The target was bacterial thioredoxin.

Target sequence: MAENIVVLSDANFDNEVGQSDLPVLVDFWAPWCGPCLMVAPVVEKLAEEYKGKCKFGKLNVDENPVTAGRFGIRSIPTLILFKDGQIVDKVIGAVPKETIEEMIKKAL

Starting minibinder sequence: DEELERQIRRIAEFMRELGASEEDVRGQVKWLRELRDPEEAREYVELARKPAENVKSERVRELIEMLIEYVEDLLN

Predicted structure:
């Protein structure tokens, strides 16, 4: 797991995302999901580029069904951008880096 | 082609047995069919092996191995 990406769970989601001073991009994924694995390096690169400006987290939906259900995750990958504990933007599917970067910029 | 499609059907069925939504099954199937770049396929195999080491569910690990097998067959 990349140094700048927080492993999120049902137990820590509110602390890491809800109480964050920075916008938080959350990558909802599962290990069997091919498109999810192909998106992961892109998210890692953005986490490095936006260090100090945006927080990044990953949530494994197989292991964390409460949080996945809470946000209505029906398809993965899904990327949700949070700011001040609220959803700012949501993208479903494996999208190009540029699309993810546009999401982040909306919250800066 | 026919063998690859048979593998895709096996993967989809296994995903359903594990409780995956039809949206996730369709997305995974689409991705498997569209995967053509050998460099992308090799990268996938590399990335997929890391999660397999940390997955507790034997059934999920088995699914990951089926996916790796499919992608490796694409490369041959």
């Amino acid at each position: 797991m990349a140094e700048n990406i927080v492993v999120l769970s049902d137990a820590n989601f509110d602390n890491e995302v809800g109480q964050s001073d920075l916008p938080v991009l959350v990558d909802f994924w599962a290990p069997w999901c091919g498109p999810c694995l192909m998106v992961a390096p892109v998210v890692e690169k953005l986490a490095e580029e936006y260090k100090g400006k945006c927080k990044f987290g990953k949530l494994n939906v197989d292991e964390n069904p409460v949080t996945a259900g809470r946000f209505g995750i029906r398809s993965i990958p899904t990327l949700i951008l949070f700011k001040d504990g609220q959803i700012v933007d949501k993208v479903i599917g494996a999208v190009p880096k540029e699309t993810i970067e546009e999401m982040i910029k909306k919250a800066l | 082609d026919e063998e690859l499609e048979r593998q895709i059907r096996r993967i989809a069925e296994f995903m359903r047995e594990l409780g995956a939504s039809e949206e996730d099954v369709r997305g995974q199937v689409k991705w498997l069919r569209e995967l053509r770049d050998p460099e992308e396929a090799r990268e996938y195999v590399e990335l997929a092996r890391k999660p397999a080491e940390n997955v507790k569910s034997e059934r999920v690990r088995e699914l990951i191995e089926m996916l790796i097998e499919y992608v490796e067959d694409l490369l041959n």

All structures and outcomes described here were predicted by computation, and none was measured in the laboratory.

The first step made two replacements in the binder's third helix, E43D and A48H. E43 had rested against the target's M38, while A48 only grazed its L37. By the model, the variant was far less likely to bind, and the starting design remained the running best. No reliable arrangement of the complex emerged. Histidine may have been too bulky for the space alanine occupied, but its effect could not be separated from that of shortening E43.

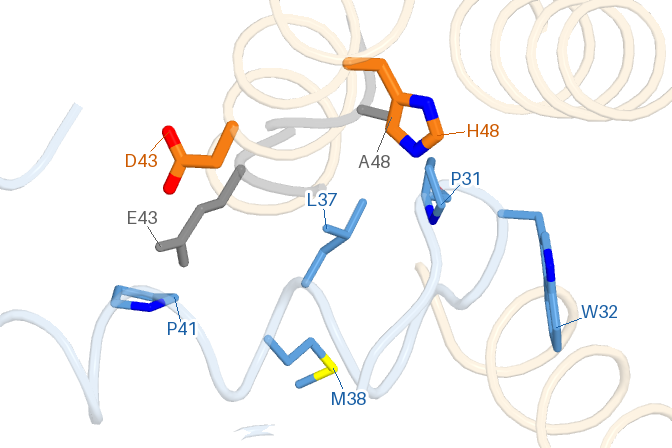
E43D and A48H near target P31, W32, L37, M38 and P41, with old side chains in gray, new ones in orange and target residues in blue. The close-ups each come from a single predicted structure, whose polar contacts are dashed; the text counts only contacts that most of the models share.

L63P replaced a leucine in the fourth helix that lay against target W32. Binding became less likely in the prediction. The proline made no lasting contact with the target, and although binder L18 and A20 now reached W32, binder L47 shifted from target L37 to M38. Proline lacks the backbone NH that a helix uses for hydrogen bonding, so it probably disturbed the helix as well as removing a hydrophobic contact.

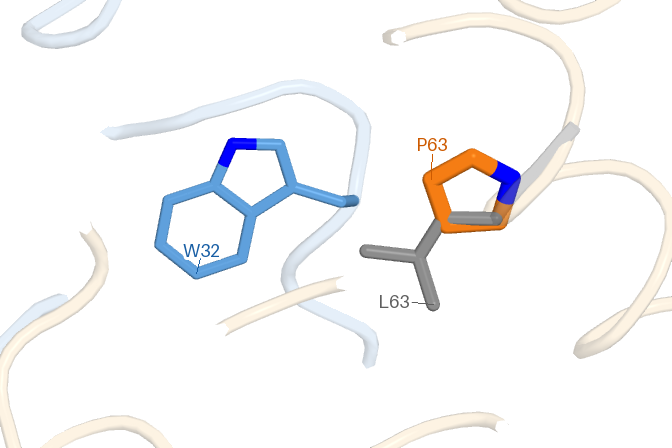
L63P beside target W32.

Next, A48G removed the methyl group that had brushed target L37. The model judged this design less likely to bind. Glycine remained at the fringe of L37, so the contacts did not explain the loss. One possibility is that its flexible backbone made the third helix less stable.

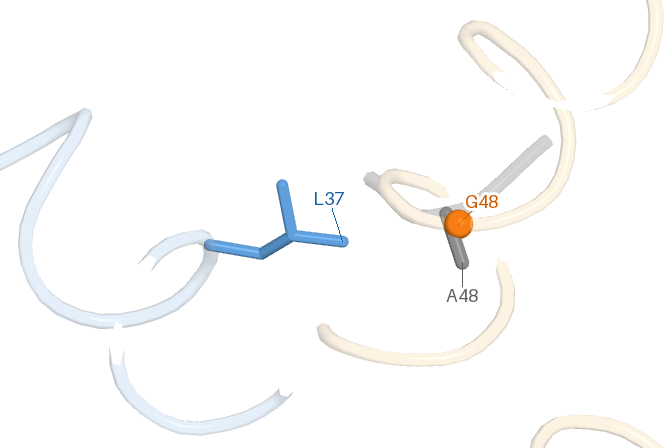
A48G beside target L37.

In the second helix, D24R replaced an aspartate that leaned on target W32 and hydrogen-bonded to the backbone of target I76. The predicted chance of binding fell. Arginine kept the W32 contact and reached target V61, but bonded to the backbone at target I73 and R74 instead. Binder S21 lost its own bond to R74, while binder E23 gained one to target S75. The long, positive side chain apparently rearranged a site better suited to a short hydrogen-bond acceptor.

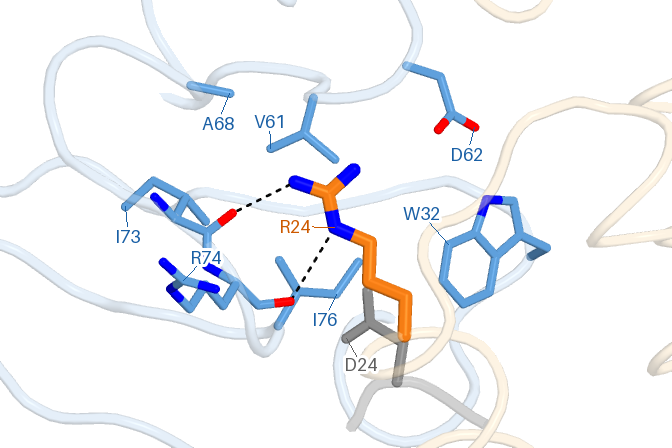
D24R among target W32, V61, D62, A68, I73, R74 and I76.

Q28D and A48Y were then tried together. Q28, in the second helix, had hydrogen-bonded to the backbone of target W32 and G34, and A48 sat at the edge of target L37. The pair left the design far less likely to bind, according to the model, which could not place it on the target with confidence. Tyrosine may have crowded the interface, and aspartate may have lacked reach, but neither could be blamed alone.

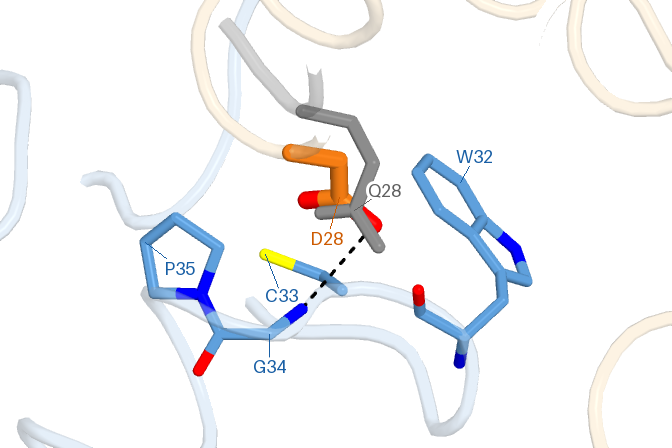
Q28D near target W32, C33, G34 and P35.

E58P changed a residue in the fourth helix that had no consistent contact with the target. The design came out about as likely to bind, and the replacement was not kept. Proline also stayed clear of the target. Position 58 lay near the beginning of the helix, where proline is generally easier to accommodate, which may explain the contrast with L63P.

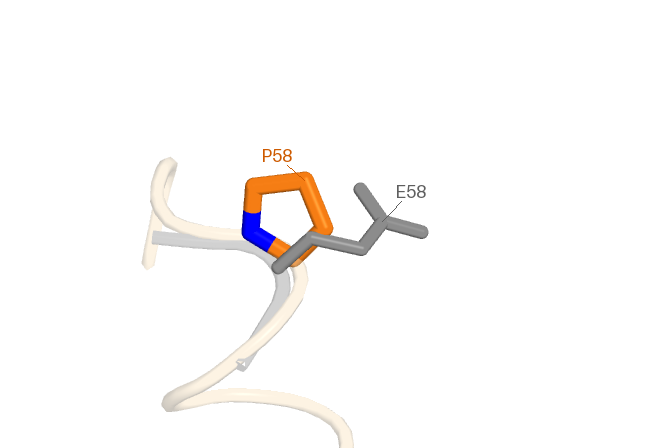
E58P, with no target residue close enough to be drawn.

The following step combined L63K and L67K, replacing two leucines that both pressed against target W32. Modelled binding became far less likely, and no dependable complex was found. Two lysines probably made a poor substitute for the hydrophobic surface that had covered the tryptophan ring, since burying charge is costly. The step did not show how much each replacement mattered.

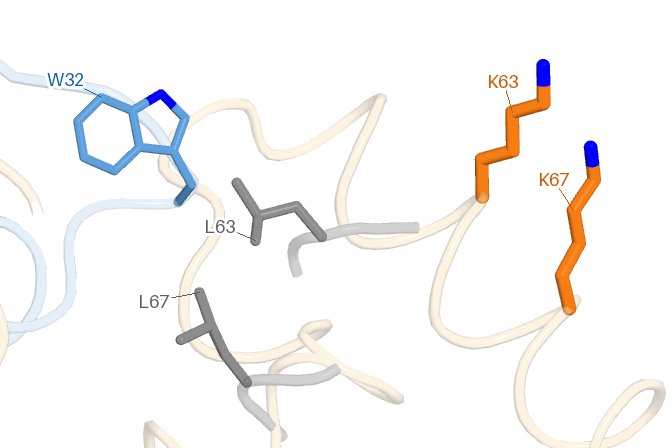
L63K and L67K near target W32, with the variant laid onto the earlier design's pose.

Q28E exchanged the amide that bonded to the backbone of target W32 and G34 for a carboxylate of the same length. This design was far more likely to bind, by the model, and became the running best. E28 kept the bond to G34 and settled against target C33, while binder L47 gained contact with target M38 and binder P51 with target L37. G34 lay at the start of a target helix, where exposed backbone NH groups tend to welcome a negative charge. Glutamate plausibly capped that helix end better than neutral glutamine.

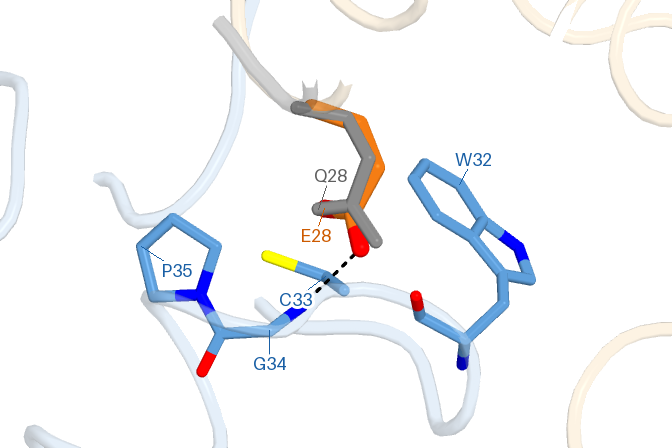
Q28E near target W32, C33, G34 and P35.

On that new background, E28D shortened the side chain that touched target C33 and bonded to G34. The model rated binding less likely, so glutamate stayed. Aspartate preserved the hydrogen bond but lost the C33 contact, and the salt bridge from binder E23 to target R74 also disappeared. Because the charge was unchanged, the result suggested that this position needed glutamate's reach too.

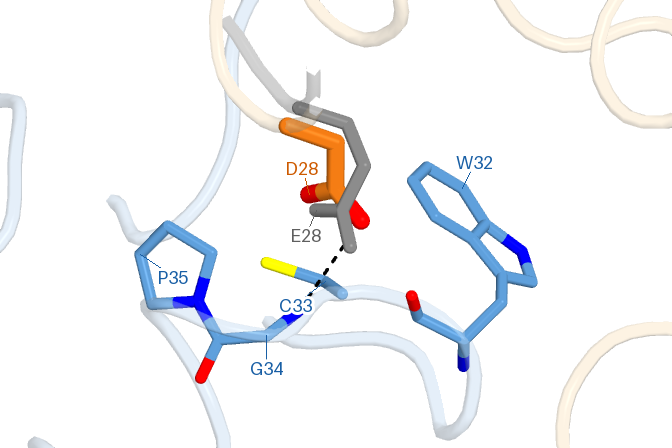
E28D near target W32, C33, G34 and P35.

V55W put a tryptophan in the binder loop where valine had rested on target P31. The variant was predicted to be less likely to bind than the running best. Tryptophan still touched P31, and binder V60 joined it, but binder P51 lost its contact with target L37. The large ring may have nudged the end of the third helix out of place.

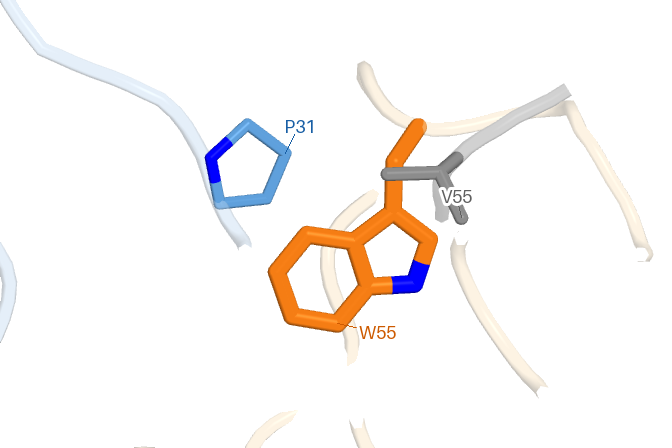
V55W beside target P31.

D24N and P51A came as a pair. D24 had touched target W32 and bonded to the backbone of I76, and P51, in the third helix, had lain against target L37. Together they made binding more likely in the model, and both joined Q28E in the running best. The new residues kept the same partners, so the contacts offered no explanation. Alanine might have made a more regular helix than proline, although this step alone could not assign the credit.

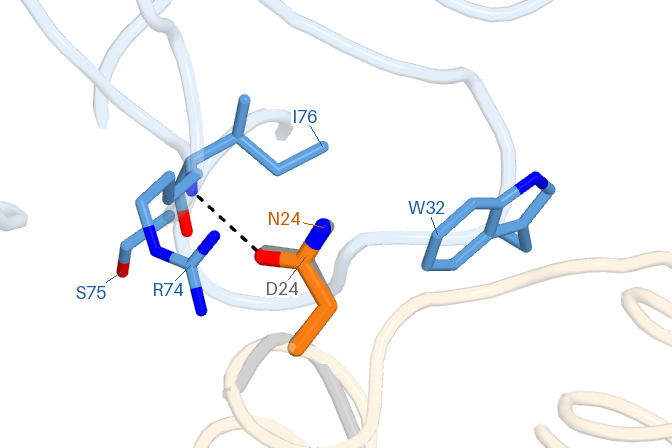
D24N near target W32, R74, S75 and I76.

L67D introduced an acid in place of a leucine that contacted target W32. The predicted likelihood of binding hardly moved, and leucine was retained. Aspartate only skimmed W32, and binder E23 lost contact with target S75. Position 67 thus seemed a dispensable part of the surface around W32. The earlier result with two lysines may have owed more to position 63, or to the combination.

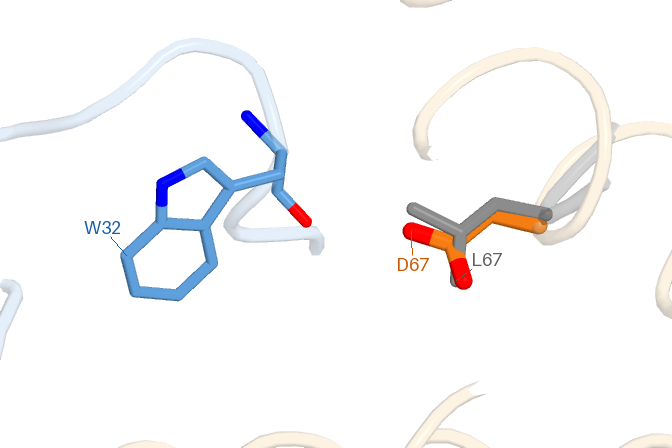
L67D beside target W32.

Farther along the fourth helix, V71A trimmed a valine that had no regular partner on the target. The model found the design neither more nor less likely to bind, and the running best stood. Alanine made no steady contact either, as expected for a position outside the interface. Binder E23 again parted from target S75, without evident cost.

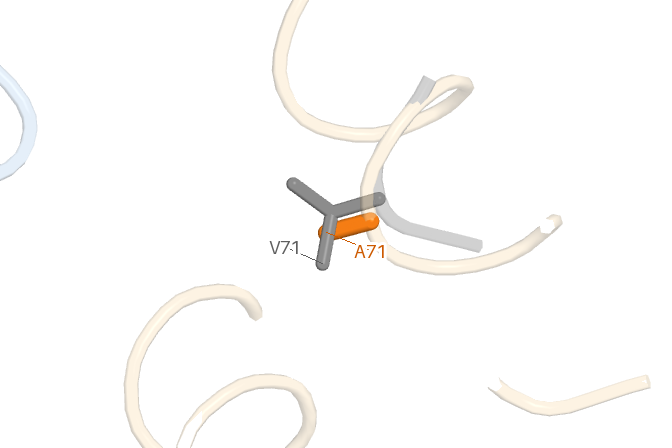
V71A, with no target residue close enough to be drawn.

W31F changed the aromatic residue in the binder's second helix that covered target G34 and P35. Binding was about equally likely by the model, and tryptophan stayed. Phenylalanine covered the same residues and also touched target M38. Elsewhere, binder A51 gained target P31, while binder E23 stopped resting on target R74 and S75, and binder L47 on target P41. Either flat ring seemed able to lie over this glycine and proline surface.

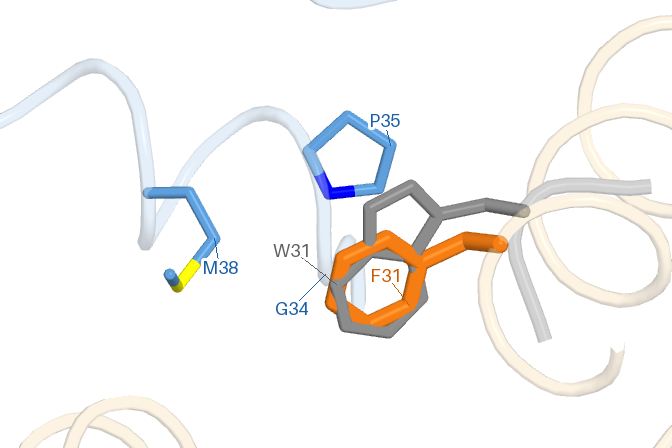
W31F near target G34, P35 and M38.

A48T placed a threonine where alanine had made only glancing contact with target L37. The design became far less likely to bind in the prediction. Threonine pressed more fully on L37, but binder A51 lost that residue, binder L47 lost target M38, and binder E23 no longer lay against target R74. The branched side chain may have acted as a wedge, and it also suits helices less well than alanine. Taken with A48G, this pointed to a need for a small, helix-favoring residue.

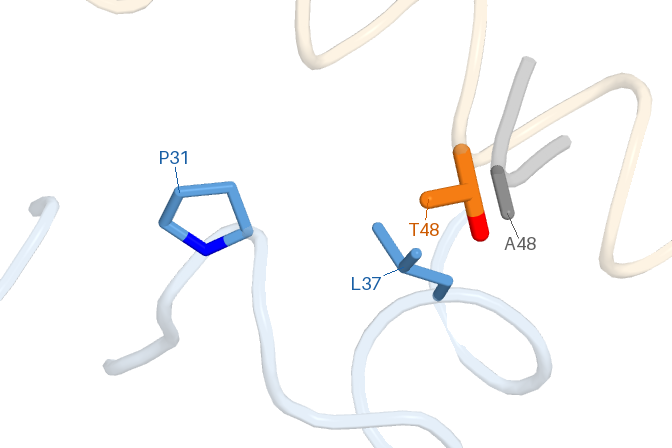
A48T near target P31 and L37.

E23V replaced a glutamate in the second helix that lay along target R74 and S75. The modelled prospect of binding was essentially unchanged, and the replacement was not adopted. Valine touched only S75. The contact with R74 apparently contributed little overall, as often happens when charged side chains remain exposed to water.

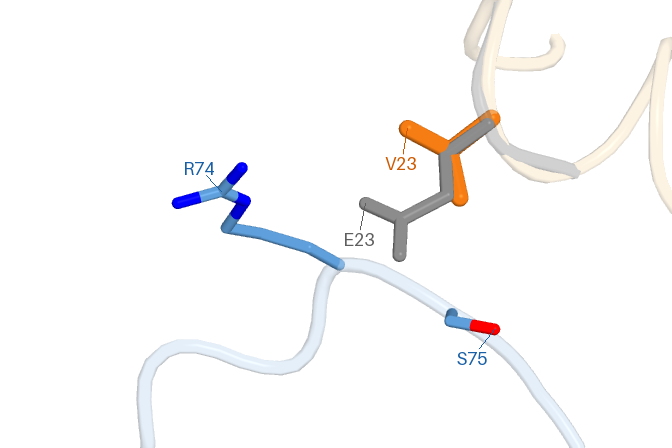
E23V beside target R74 and S75.

N24D restored the original aspartate where asparagine had touched target W32 and bonded to the backbone of I76. By the model, this version was about as likely to bind, so the running best kept N24. Both interactions survived, suggesting that shape mattered more here than the choice of acid or amide. Since the variant still carried A51, it also indicated that P51A had supplied most of the pair's earlier gain.

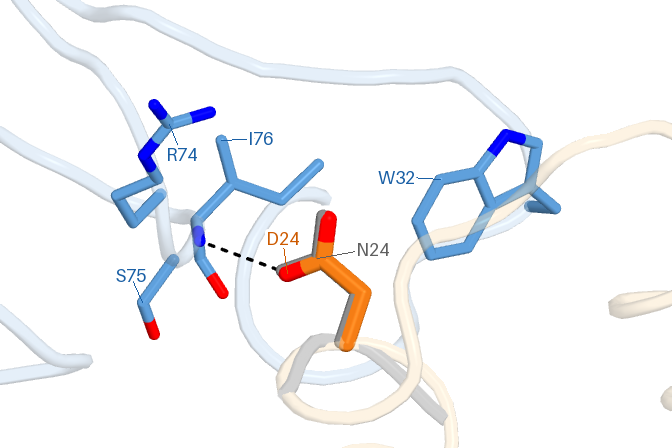
N24D near target W32, R74, S75 and I76.

A20I enlarged an alanine that touched target W32 from the loop between the binder's first two helices. The model found binding more likely, and the replacement was carried into the running best. Isoleucine had the same partner as alanine. Its larger hydrophobic side chain probably covered the tryptophan ring more completely, and a loop may accept branching more readily than a helix.

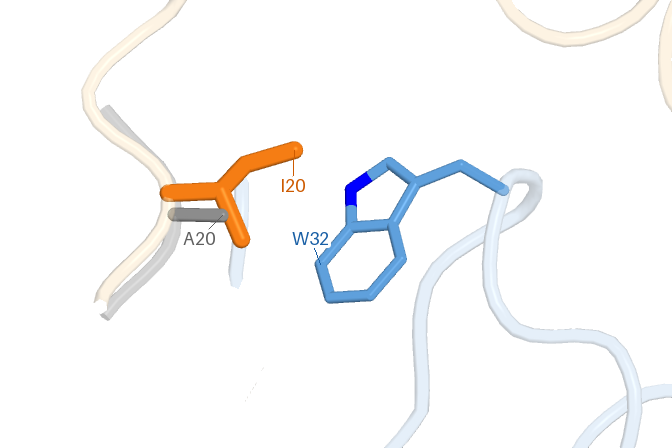
A20I beside target W32.

I64W replaced an isoleucine in the fourth helix that sat against target P31. Predicted binding became far less likely, and isoleucine was kept. Tryptophan touched target P31, W32 and L37 and hydrogen-bonded to the P31 backbone, while binder Y44 gained target M38. However, binder L47, V55 and L67 lost their contacts with target P41, P31 and W32, respectively. The bulky ring seemed to win its own contacts by disrupting the fit around it.

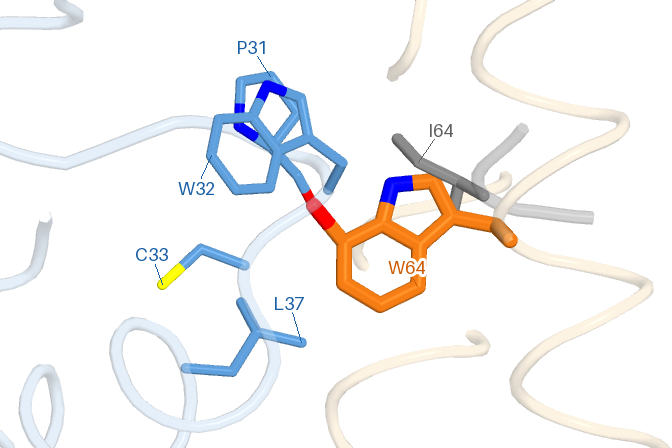
I64W near target P31, W32, C33 and L37.

The best design overall carried A20I, D24N, Q28E and P51A. By the model, it was far more likely to bind than the starting design, and its interface was predicted with confidence.

Final sequence: DEELERQIRRIAEFMRELGISEENVRGEVKWLRELRDPEEAREYVELARKAAENVKSERVRELIEMLIEYVEDLLN

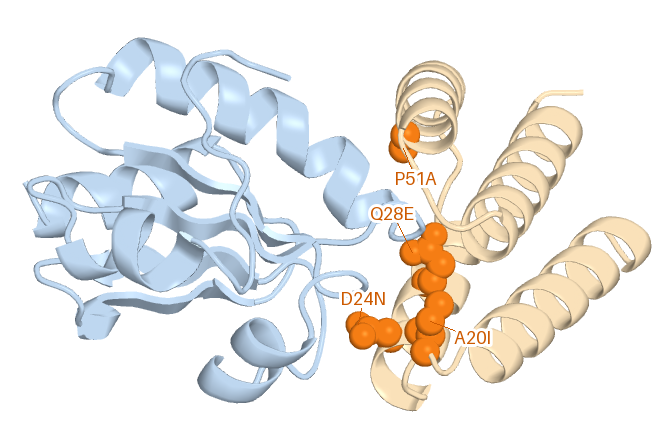
The whole final complex, with the target in pale blue, the binder in pale orange and the side chains that differ from the start as orange spheres.

The predictions favored a binder that hydrogen-bonded to the target's backbone and surrounded target W32 with hydrophobic side chains. The clearest preference was for glutamate at binder position 28, long enough to rest on target C33 while bonding to G34. At binder position 24, either asparagine or aspartate served to reach the backbone of target I76. Binder M15, I20, L63 and L67 lay around W32, with isoleucine preferred to alanine at 20 and position 67 tolerating aspartate. An aromatic ring at binder position 31 covered target G34 and P35.

Along the binder's third helix, E40, E43, Y44 and L47 met the target patch of L37, M38 and P41, though none was tested alone, and alanine was favored at 48 and 51. Target P31 was better matched by the moderate hydrophobic side chains of binder V55 and I64 than by tryptophan. The predictions also argued against arginine at binder position 24, a shorter acid at 28, glycine or added bulk at 48, proline at 63, and paired lysines at 63 and 67.